The binder covers a largely helical surface of the immunity protein Imm6, where a hydrophobic patch lies among acidic side chains and adjoining loops. It is a minibinder of 92 residues, and it meets this surface with its third and fourth helices and the loop between them. All structures and binding effects described here are computational predictions, and none was measured in an experiment.

Target sequence: MENYKLANFMQILTECLSSYLKKKEDIVFVKKTLEMTQDFLLDKETVSPDALYDRLENINEEDILTYFDLDKESAPSVWVCIADFVAYICKLSYDESGEKYLPETIEAVDEATLTEFFTQYKENLSLFSDLSVAATTALQEKEVDLTDEAVHTYYVQLFGDDK

Starting binder sequence: IEEVIELLKNPPDTPEEQDALLSRVIRILKESGDKDLQIIARMVEIGKSGIPYHQHNEEKRYSPEQREEAFEKLRDKTIRMLEFYLEEKRKQ

Computed backbone of the complex, before any changes:
Amino acid sequence: MENYKLANFMQILTECLSSYLKKKEDIVFVKKTLEMTQDFLLDKETVSPDALYDRLENINEEDILTYFDLDKESAPSVWVCIADFVAYICKLSYDESGEKYLPETIEAVDEATLTEFFTQYKENLSLFSDLSVAATTALQEKEVDLTDEAVHTYYVQLFGDDK
Amino acid sequence: IEEVIELLKNPPDTPEEQDALLSRVIRILKESGDKDLQIIARMVEIGKSGIPYHQHNEEKRYSPEQREEAFEKLRDKTIRMLEFYLEEKRKQ
């Protein structure tokens, strides 16, 4: 339950960020991926862990890895946030499923993954001057629970400057 | 980094040696201290982890040909990402 509060917070942050990809095909692919992560967060049984993992890499090259390789225009920090978020949701999905074999990079998802996501998100806030308003507006509109301890900590890290 | 690209352009023939090559590349990039190379390492890690996963997953098990295809595709992407990195460095 607490994992999903943080995941919902990250979902909205990542949705806002996806609009800052510069190529239409990248935006379309990532928005579809974020529909799948949202579906998982609403009902864990609607999307399989393998289907989520395929968004990161698959043999047909319809994946984040390949779109990142081909997109020389979009900021790498945008892609890192998207990849880390999808990996985080993949980990939650595999844990829910009880599957014994996880991709190594999903099995390795931990607090360092969250640290990387939020560090890179902060970088994106500096790169895109209107992202802060877009993200905080979306969080209010979706009525995200900002009282959760983990959510609050990261919210302050991103938006509640000590200036 | 040109040496890493050269290693990737002349890959070994066996799956075990190919896996070792990818692991070596990832380690070199992560330990570089360069933010851009560490991002590339992360992406290569994602691609590499899929190969053994698909061998263990009965529903998505790769044939030997698909496993080789997956390696070749990841190798090509890694080369392209590193060549782009070098091109950007030369502009500095």

Every edit is made to the binder. Each design is built from, and compared with, the best one so far, called the working design.

## Design 1: Ser49Asp and Arg80Met

Ser49Asp replaces a helix 3 serine that hydrogen-bonds to target Tyr53 and Thr105 and rests against Glu104. Arg80Met replaces a helix 4 arginine paired with target Asp69. With these edits in place, the target is predicted to be engaged far worse than by the starting binder. No reliable binding mode emerges. Charge is a plausible cause, since one edit puts an acid beside a glutamate and the other removes a salt bridge.

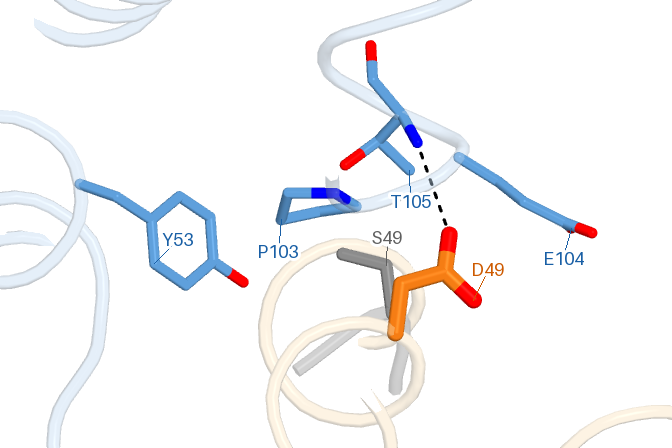
Ser49Asp beside target Tyr53, Pro103, Glu104 and Thr105, with the old side chain in gray, the new in orange and target residues in blue. Dashes in these pictures mark polar contacts in a single prediction; the description keeps to bonds found in a majority of the models.

## Design 2: Gly47Ile and Phe84His

Gly47Ile adds a side chain where helix 3 grazes target Glu57 and Leu65, while Phe84His changes a helix 4 ring lying against target Lys72. Predicted affinity worsens greatly. Ile47 contacts target Leu65 and His84 keeps the lysine contact, but binder Ile39 and Met43 lose target Pro76 and Trp79, respectively. Bulk at position 47 may displace the helix, although the histidine could also contribute.

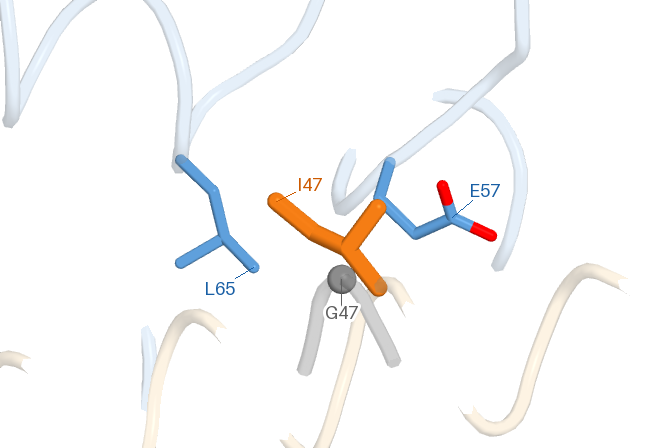
Gly47Ile beside target Glu57 and Leu65.

## Design 3: Arg42Thr and Glu45Tyr

In helix 3, Arg42Thr shortens a residue that forms salt bridges with target Asp84 and Glu116, and Glu45Tyr replaces one that only brushes target Thr105. Following these edits, the target is expected to be bound less well. Thr42 hydrogen-bonds to target Glu116, while Tyr45 lies against target Thr105 and Ala108, with a backbone hydrogen bond to the former. These contacts probably fail to repay the lost salt bridges.

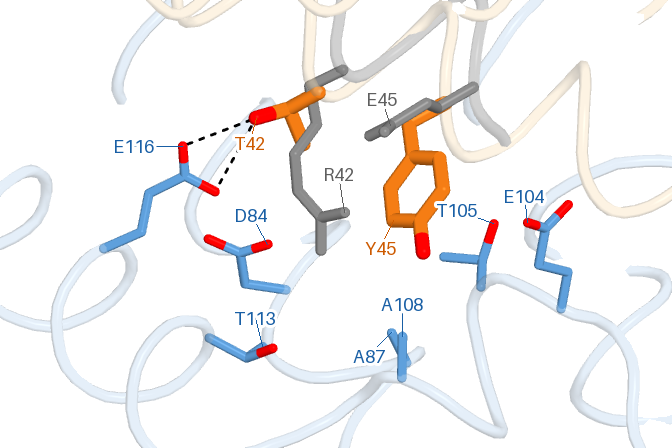
Arg42Thr and Glu45Tyr among target Asp84, Thr105, Ala108 and Glu116.

## Design 4: Lys30Arg and Lys73Gln

Lys30Arg alters a helix 2 residue with no lasting target contact. Lys73Gln replaces a helix 4 lysine that hydrogen-bonds to the backbone of target Ile59 and pairs with target Glu61. Together the edits increase the binder's computed affinity, and this becomes the working design.

Arg30 still makes no lasting contact. Gln73 gives up the salt bridge but keeps the hydrogen bond and fits against both target residues. Binder Lys77 gains a hydrogen bond to target Thr66, while binder Ile46 loses its backbone bond to target Tyr53. A closer fit to the target loop may explain the gain, though neither edit is tested alone.

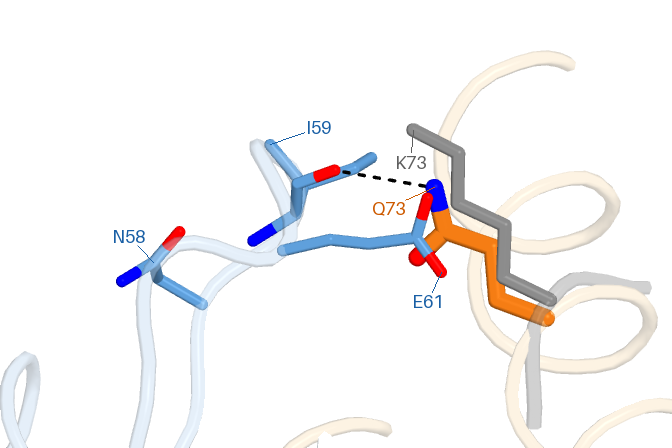
Lys73Gln beside target Asn58, Ile59 and Glu61.

## Design 5: Tyr53Trp and Glu69Leu

Tyr53Trp enlarges a helix 3 ring that hydrogen-bonds to target Asp50 and Tyr94 and lies along target Tyr101, Leu102 and Pro103. Glu69Leu changes a helix 4 residue touching target Ile59. The binder bearing both is predicted to hold the target less well than the working design. Leu69 retains its contact, but Trp53 merely grazes target Glu104. The larger ring, which lacks the hydroxyl, apparently cannot occupy the tyrosine's site.

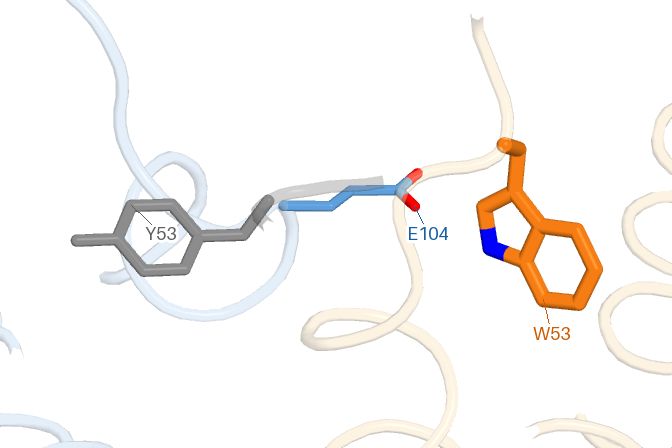
Tyr53Trp near target Glu104, with the old binder superimposed on the new pose.

## Design 6: Met43Phe and Glu72Lys

Met43Phe replaces a helix 3 methionine seated on target Phe68, Trp79 and Val80, and Glu72Lys reverses a helix 4 charge that has no stable target partner. With these edits in place, modelled binding is about as good as before, and neither is kept. Phe43 additionally reaches target Leu65 and Ala83, Lys72 finds no partner, and binder Glu45 loses target Thr105. The ring seems to suit the hydrophobic patch, but this pairing yields no net gain.

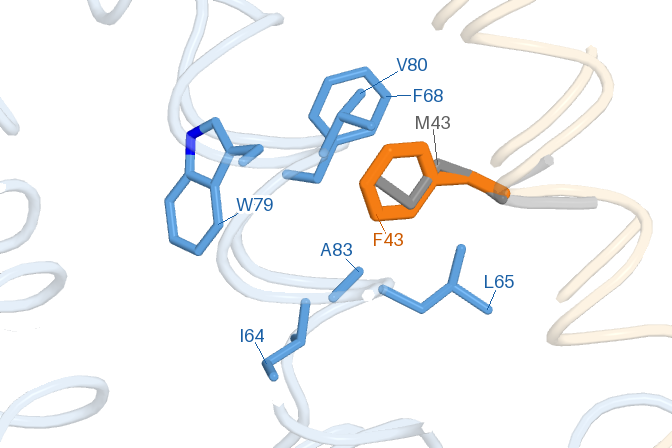
Met43Phe among target Ile64, Leu65, Phe68, Trp79, Val80 and Ala83.

## Design 7: Glu45Gly and Gly47Asp

Glu45Gly removes a side chain that rests on target Thr105 in the working design, and Gly47Asp adds an acid where helix 3 skims target Glu57 and Leu65. Predicted affinity falls sharply. The binder cannot be placed with confidence. The new glycine may loosen the helix, and the aspartate may both crowd the interface and repel the target's glutamate.

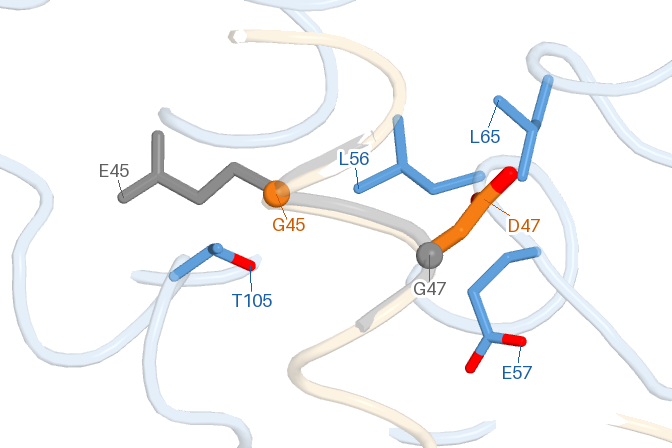
Glu45Gly and Gly47Asp, superimposed on the earlier design's pose, with target Leu56, Glu57, Leu65 and Thr105.

## Design 8: His54Ala and Lys77Leu

His54Ala removes a helix 3 hydrogen-bond partner of target Glu57. Lys77Leu replaces a helix 4 lysine that pairs with target Glu61, hydrogen-bonds to target Thr66 and lies across target Leu65 and Asp69. Following these edits, the target is expected to be bound far more weakly. The complex is too uncertain to assign contacts. Neither new side chain can supply the former polar interactions, which probably matters on so acidic a surface.

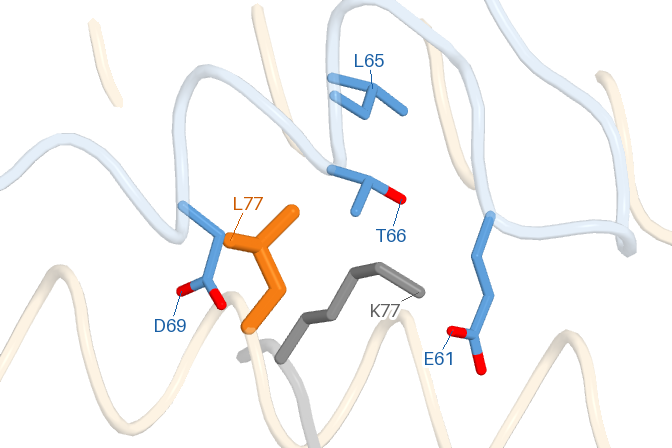
Lys77Leu with target Glu61, Leu65, Thr66 and Asp69.

## Design 9: Ile39Trp and Gly47Tyr

Ile39Trp enlarges a helix 3 residue nestled against target Phe68, Pro76 and Val80, while Gly47Tyr puts a ring where glycine just reaches target Glu57 and Leu65. The pair greatly decreases the binder's predicted affinity. No dependable arrangement is found, perhaps because the rings keep the helix from seating. Isoleucine, aspartate and tyrosine at position 47 all accompany large losses, suggesting limited room, although each comes with a second edit.

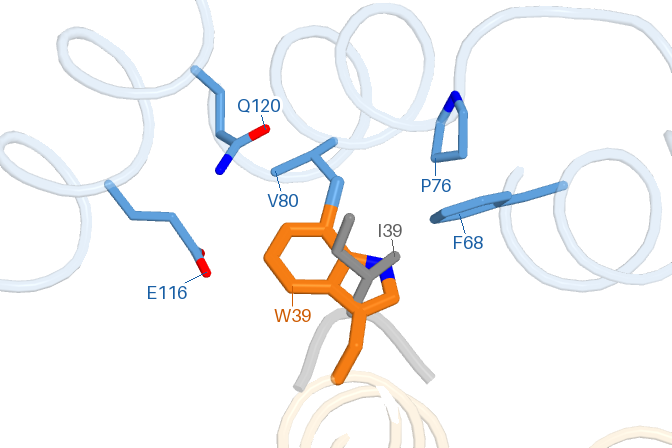
Ile39Trp with target Phe68, Pro76, Val80, Glu116 and Gln120.

## Design 10: His54Arg and Lys60Arg

His54Arg replaces the histidine bonded to target Glu57, and Lys60Arg replaces a loop lysine that touches target Asp50 and pairs with target Asp54. The binder bearing both is predicted to hold the target about as well as the working design, which is retained. Arg54 forms salt bridges with target Asp54 and Glu57, and Arg60 with target Asp50 and Asp54. The cost of desolvating and ordering these side chains may cancel the added attraction.

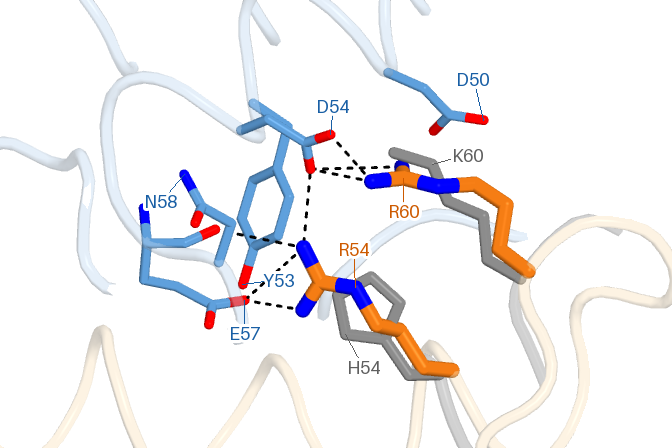
His54Arg and Lys60Arg with target Asp50, Tyr53, Asp54, Glu57 and Asn58.

## Design 11: Met43Phe and Phe84Trp

Met43Phe again replaces the methionine on target Phe68, Trp79 and Val80, now alongside Phe84Trp, which enlarges the ring against target Lys72. With these edits in place, the target is predicted to be engaged better, and this becomes the working design.

Phe43 again extends to target Leu65 and Ala83, Trp84 stays on the lysine, and binder Tyr53 gains contact with target Tyr53. Comparison with design 6 suggests that tryptophan helps, perhaps by covering more of the lysine's aliphatic chain. However, Glu72Lys could have masked a benefit of phenylalanine there, so the credit belongs to the pair.

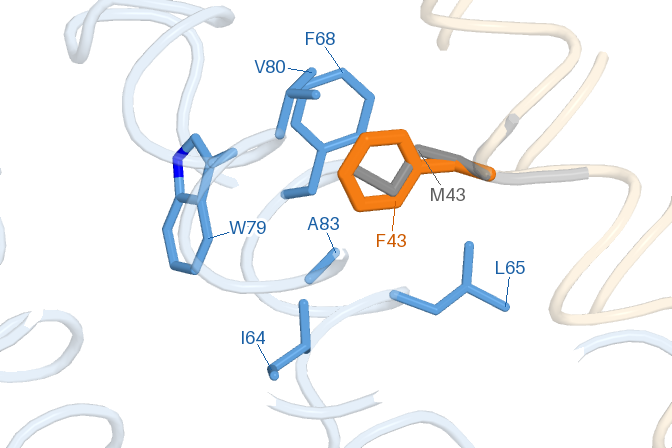
Met43Phe with target Ile64, Leu65, Phe68, Trp79, Val80 and Ala83.

## Design 12: Asp36Asn and Gln66Glu

Asp36Asn neutralizes a helix 3 residue without persistent target contact, and Gln66Glu charges a helix 4 residue that lightly touches target Ile59. Computed affinity worsens greatly. Asn36 grazes target Pro76, Glu66 settles against target Ile59, and binder Gly50 loses its backbone hydrogen bond to target Tyr53. A carboxylate may be poorly suited to this hydrophobic residue, which is flanked by target Glu57 and Glu61.

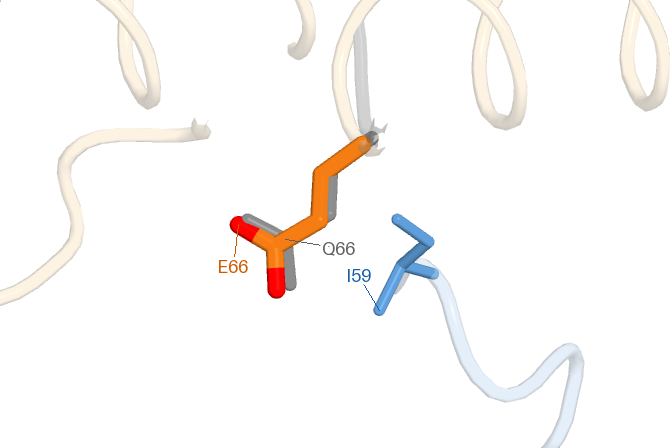
Gln66Glu beside target Ile59.

## Design 13: Tyr53Met and Asn57Leu

Tyr53Met removes the ring that bonds to target Asp50 and Tyr94 and contacts target Tyr53 and the loop from Tyr101 to Pro103. Asn57Leu changes a loop residue just touching target Asp50. Following these edits, the target is expected to be bound less well. Neither new residue holds a contact, and the salt bridge to target Asp54 passes from binder Lys60 to Arg61. As with tryptophan, the likely deficit is the tyrosine's combination of ring fit and hydrogen bonding.

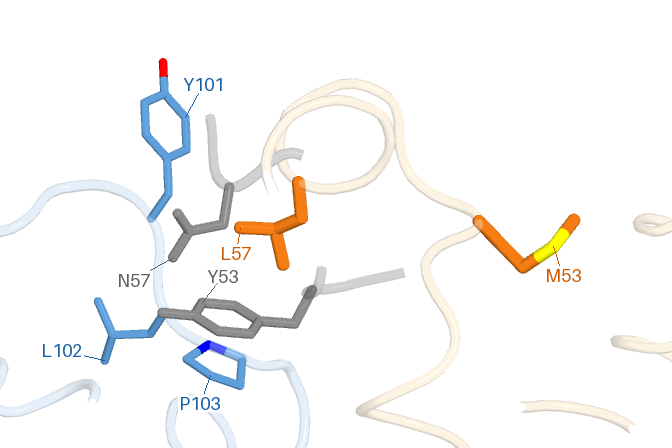
Tyr53Met and Asn57Leu near target Tyr101, Leu102 and Pro103, with the old binder superimposed on the new pose.

## Design 14: Leu7Lys and Gln66Glu

Leu7Lys changes a helix 1 residue with no regular target contact, while Gln66Glu again replaces the glutamine at the edge of target Ile59. The edits sharply decrease the binder's modelled affinity. Glu66 again lies against the isoleucine and Lys7 stays clear of the target, so the contacts alone do not explain the loss. Its recurrence casts suspicion on the added acid, though lysine could also disturb the binder's fold.

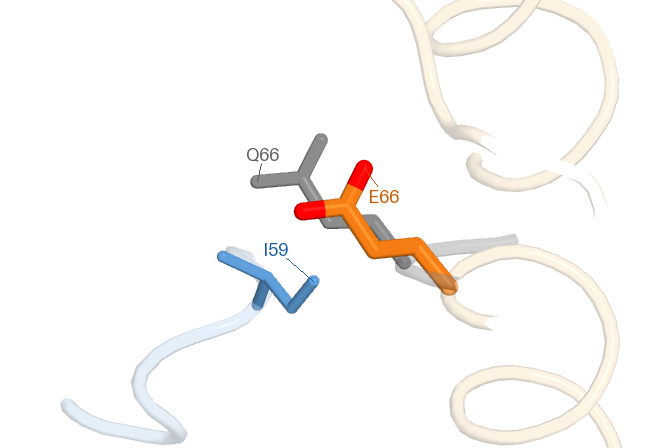
Gln66Glu with target Ile59.

## Design 15: Pro52Val and Glu58Pro

Pro52Val replaces a helix 3 proline whose backbone hydrogen-bonds to target Tyr101, and Glu58Pro replaces a loop residue with no lasting contact. The binder bearing both is predicted to hold the target about as well as the working design, and neither edit is kept. Val52 only brushes target Glu104, and binder Tyr53 loses its bond to target Tyr94, but binder Pro58 and Asn57 now meet target Tyr101 and binder Lys60 pairs with target Asp50. Gains and losses appear to balance.

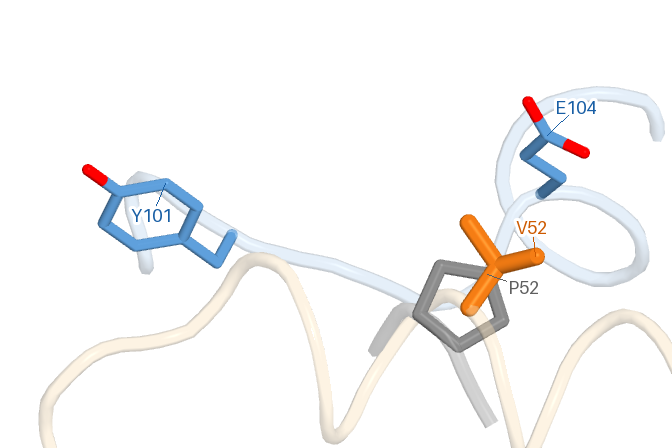
Pro52Val beside target Tyr101 and Glu104.

## What the target asks of a binder

Design 11 is the best overall. It carries Lys30Arg, Met43Phe, Lys73Gln and Phe84Trp, has a confidently modelled interface, and is predicted to bind far better than the starting binder.

Final binder sequence: IEEVIELLKNPPDTPEEQDALLSRVIRILRESGDKDLQIIARFVEIGKSGIPYHQHNEEKRYSPEQREEAFEQLRDKTIRMLEWYLEEKRKQ

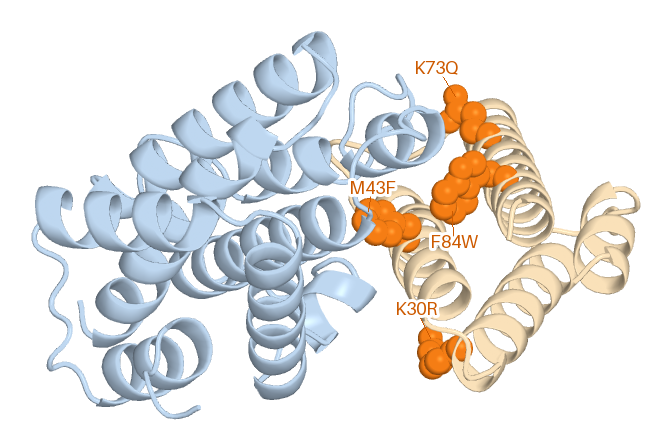
The final complex, with the target in pale blue, the binder in pale orange and side chains that differ from the start as orange spheres.

The predictions favor a helix 3 that covers the target's hydrophobic patch with Ile39 and Phe43, reaches target Asp84 and Glu116 with Arg42, and offers a small, neutral Ser49 to target Glu104 and Thr105. At binder position 53 they favor tyrosine, for both its ring and its hydroxyl. In the binder's loop and helix 4, they favor basic residues at 60, 77 and 80 opposite target Asp54, Glu61 and Asp69, glutamine at 73 for the backbone of target Ile59, and a large aromatic residue at 84 against target Lys72.

Because the edits come in pairs, these preferences remain inferences. Within that limit, the predictions argue against enlarging binder Gly47, placing acids at binder positions 49 or 66, and exchanging the basic residues that face the target's carboxylates for neutral ones.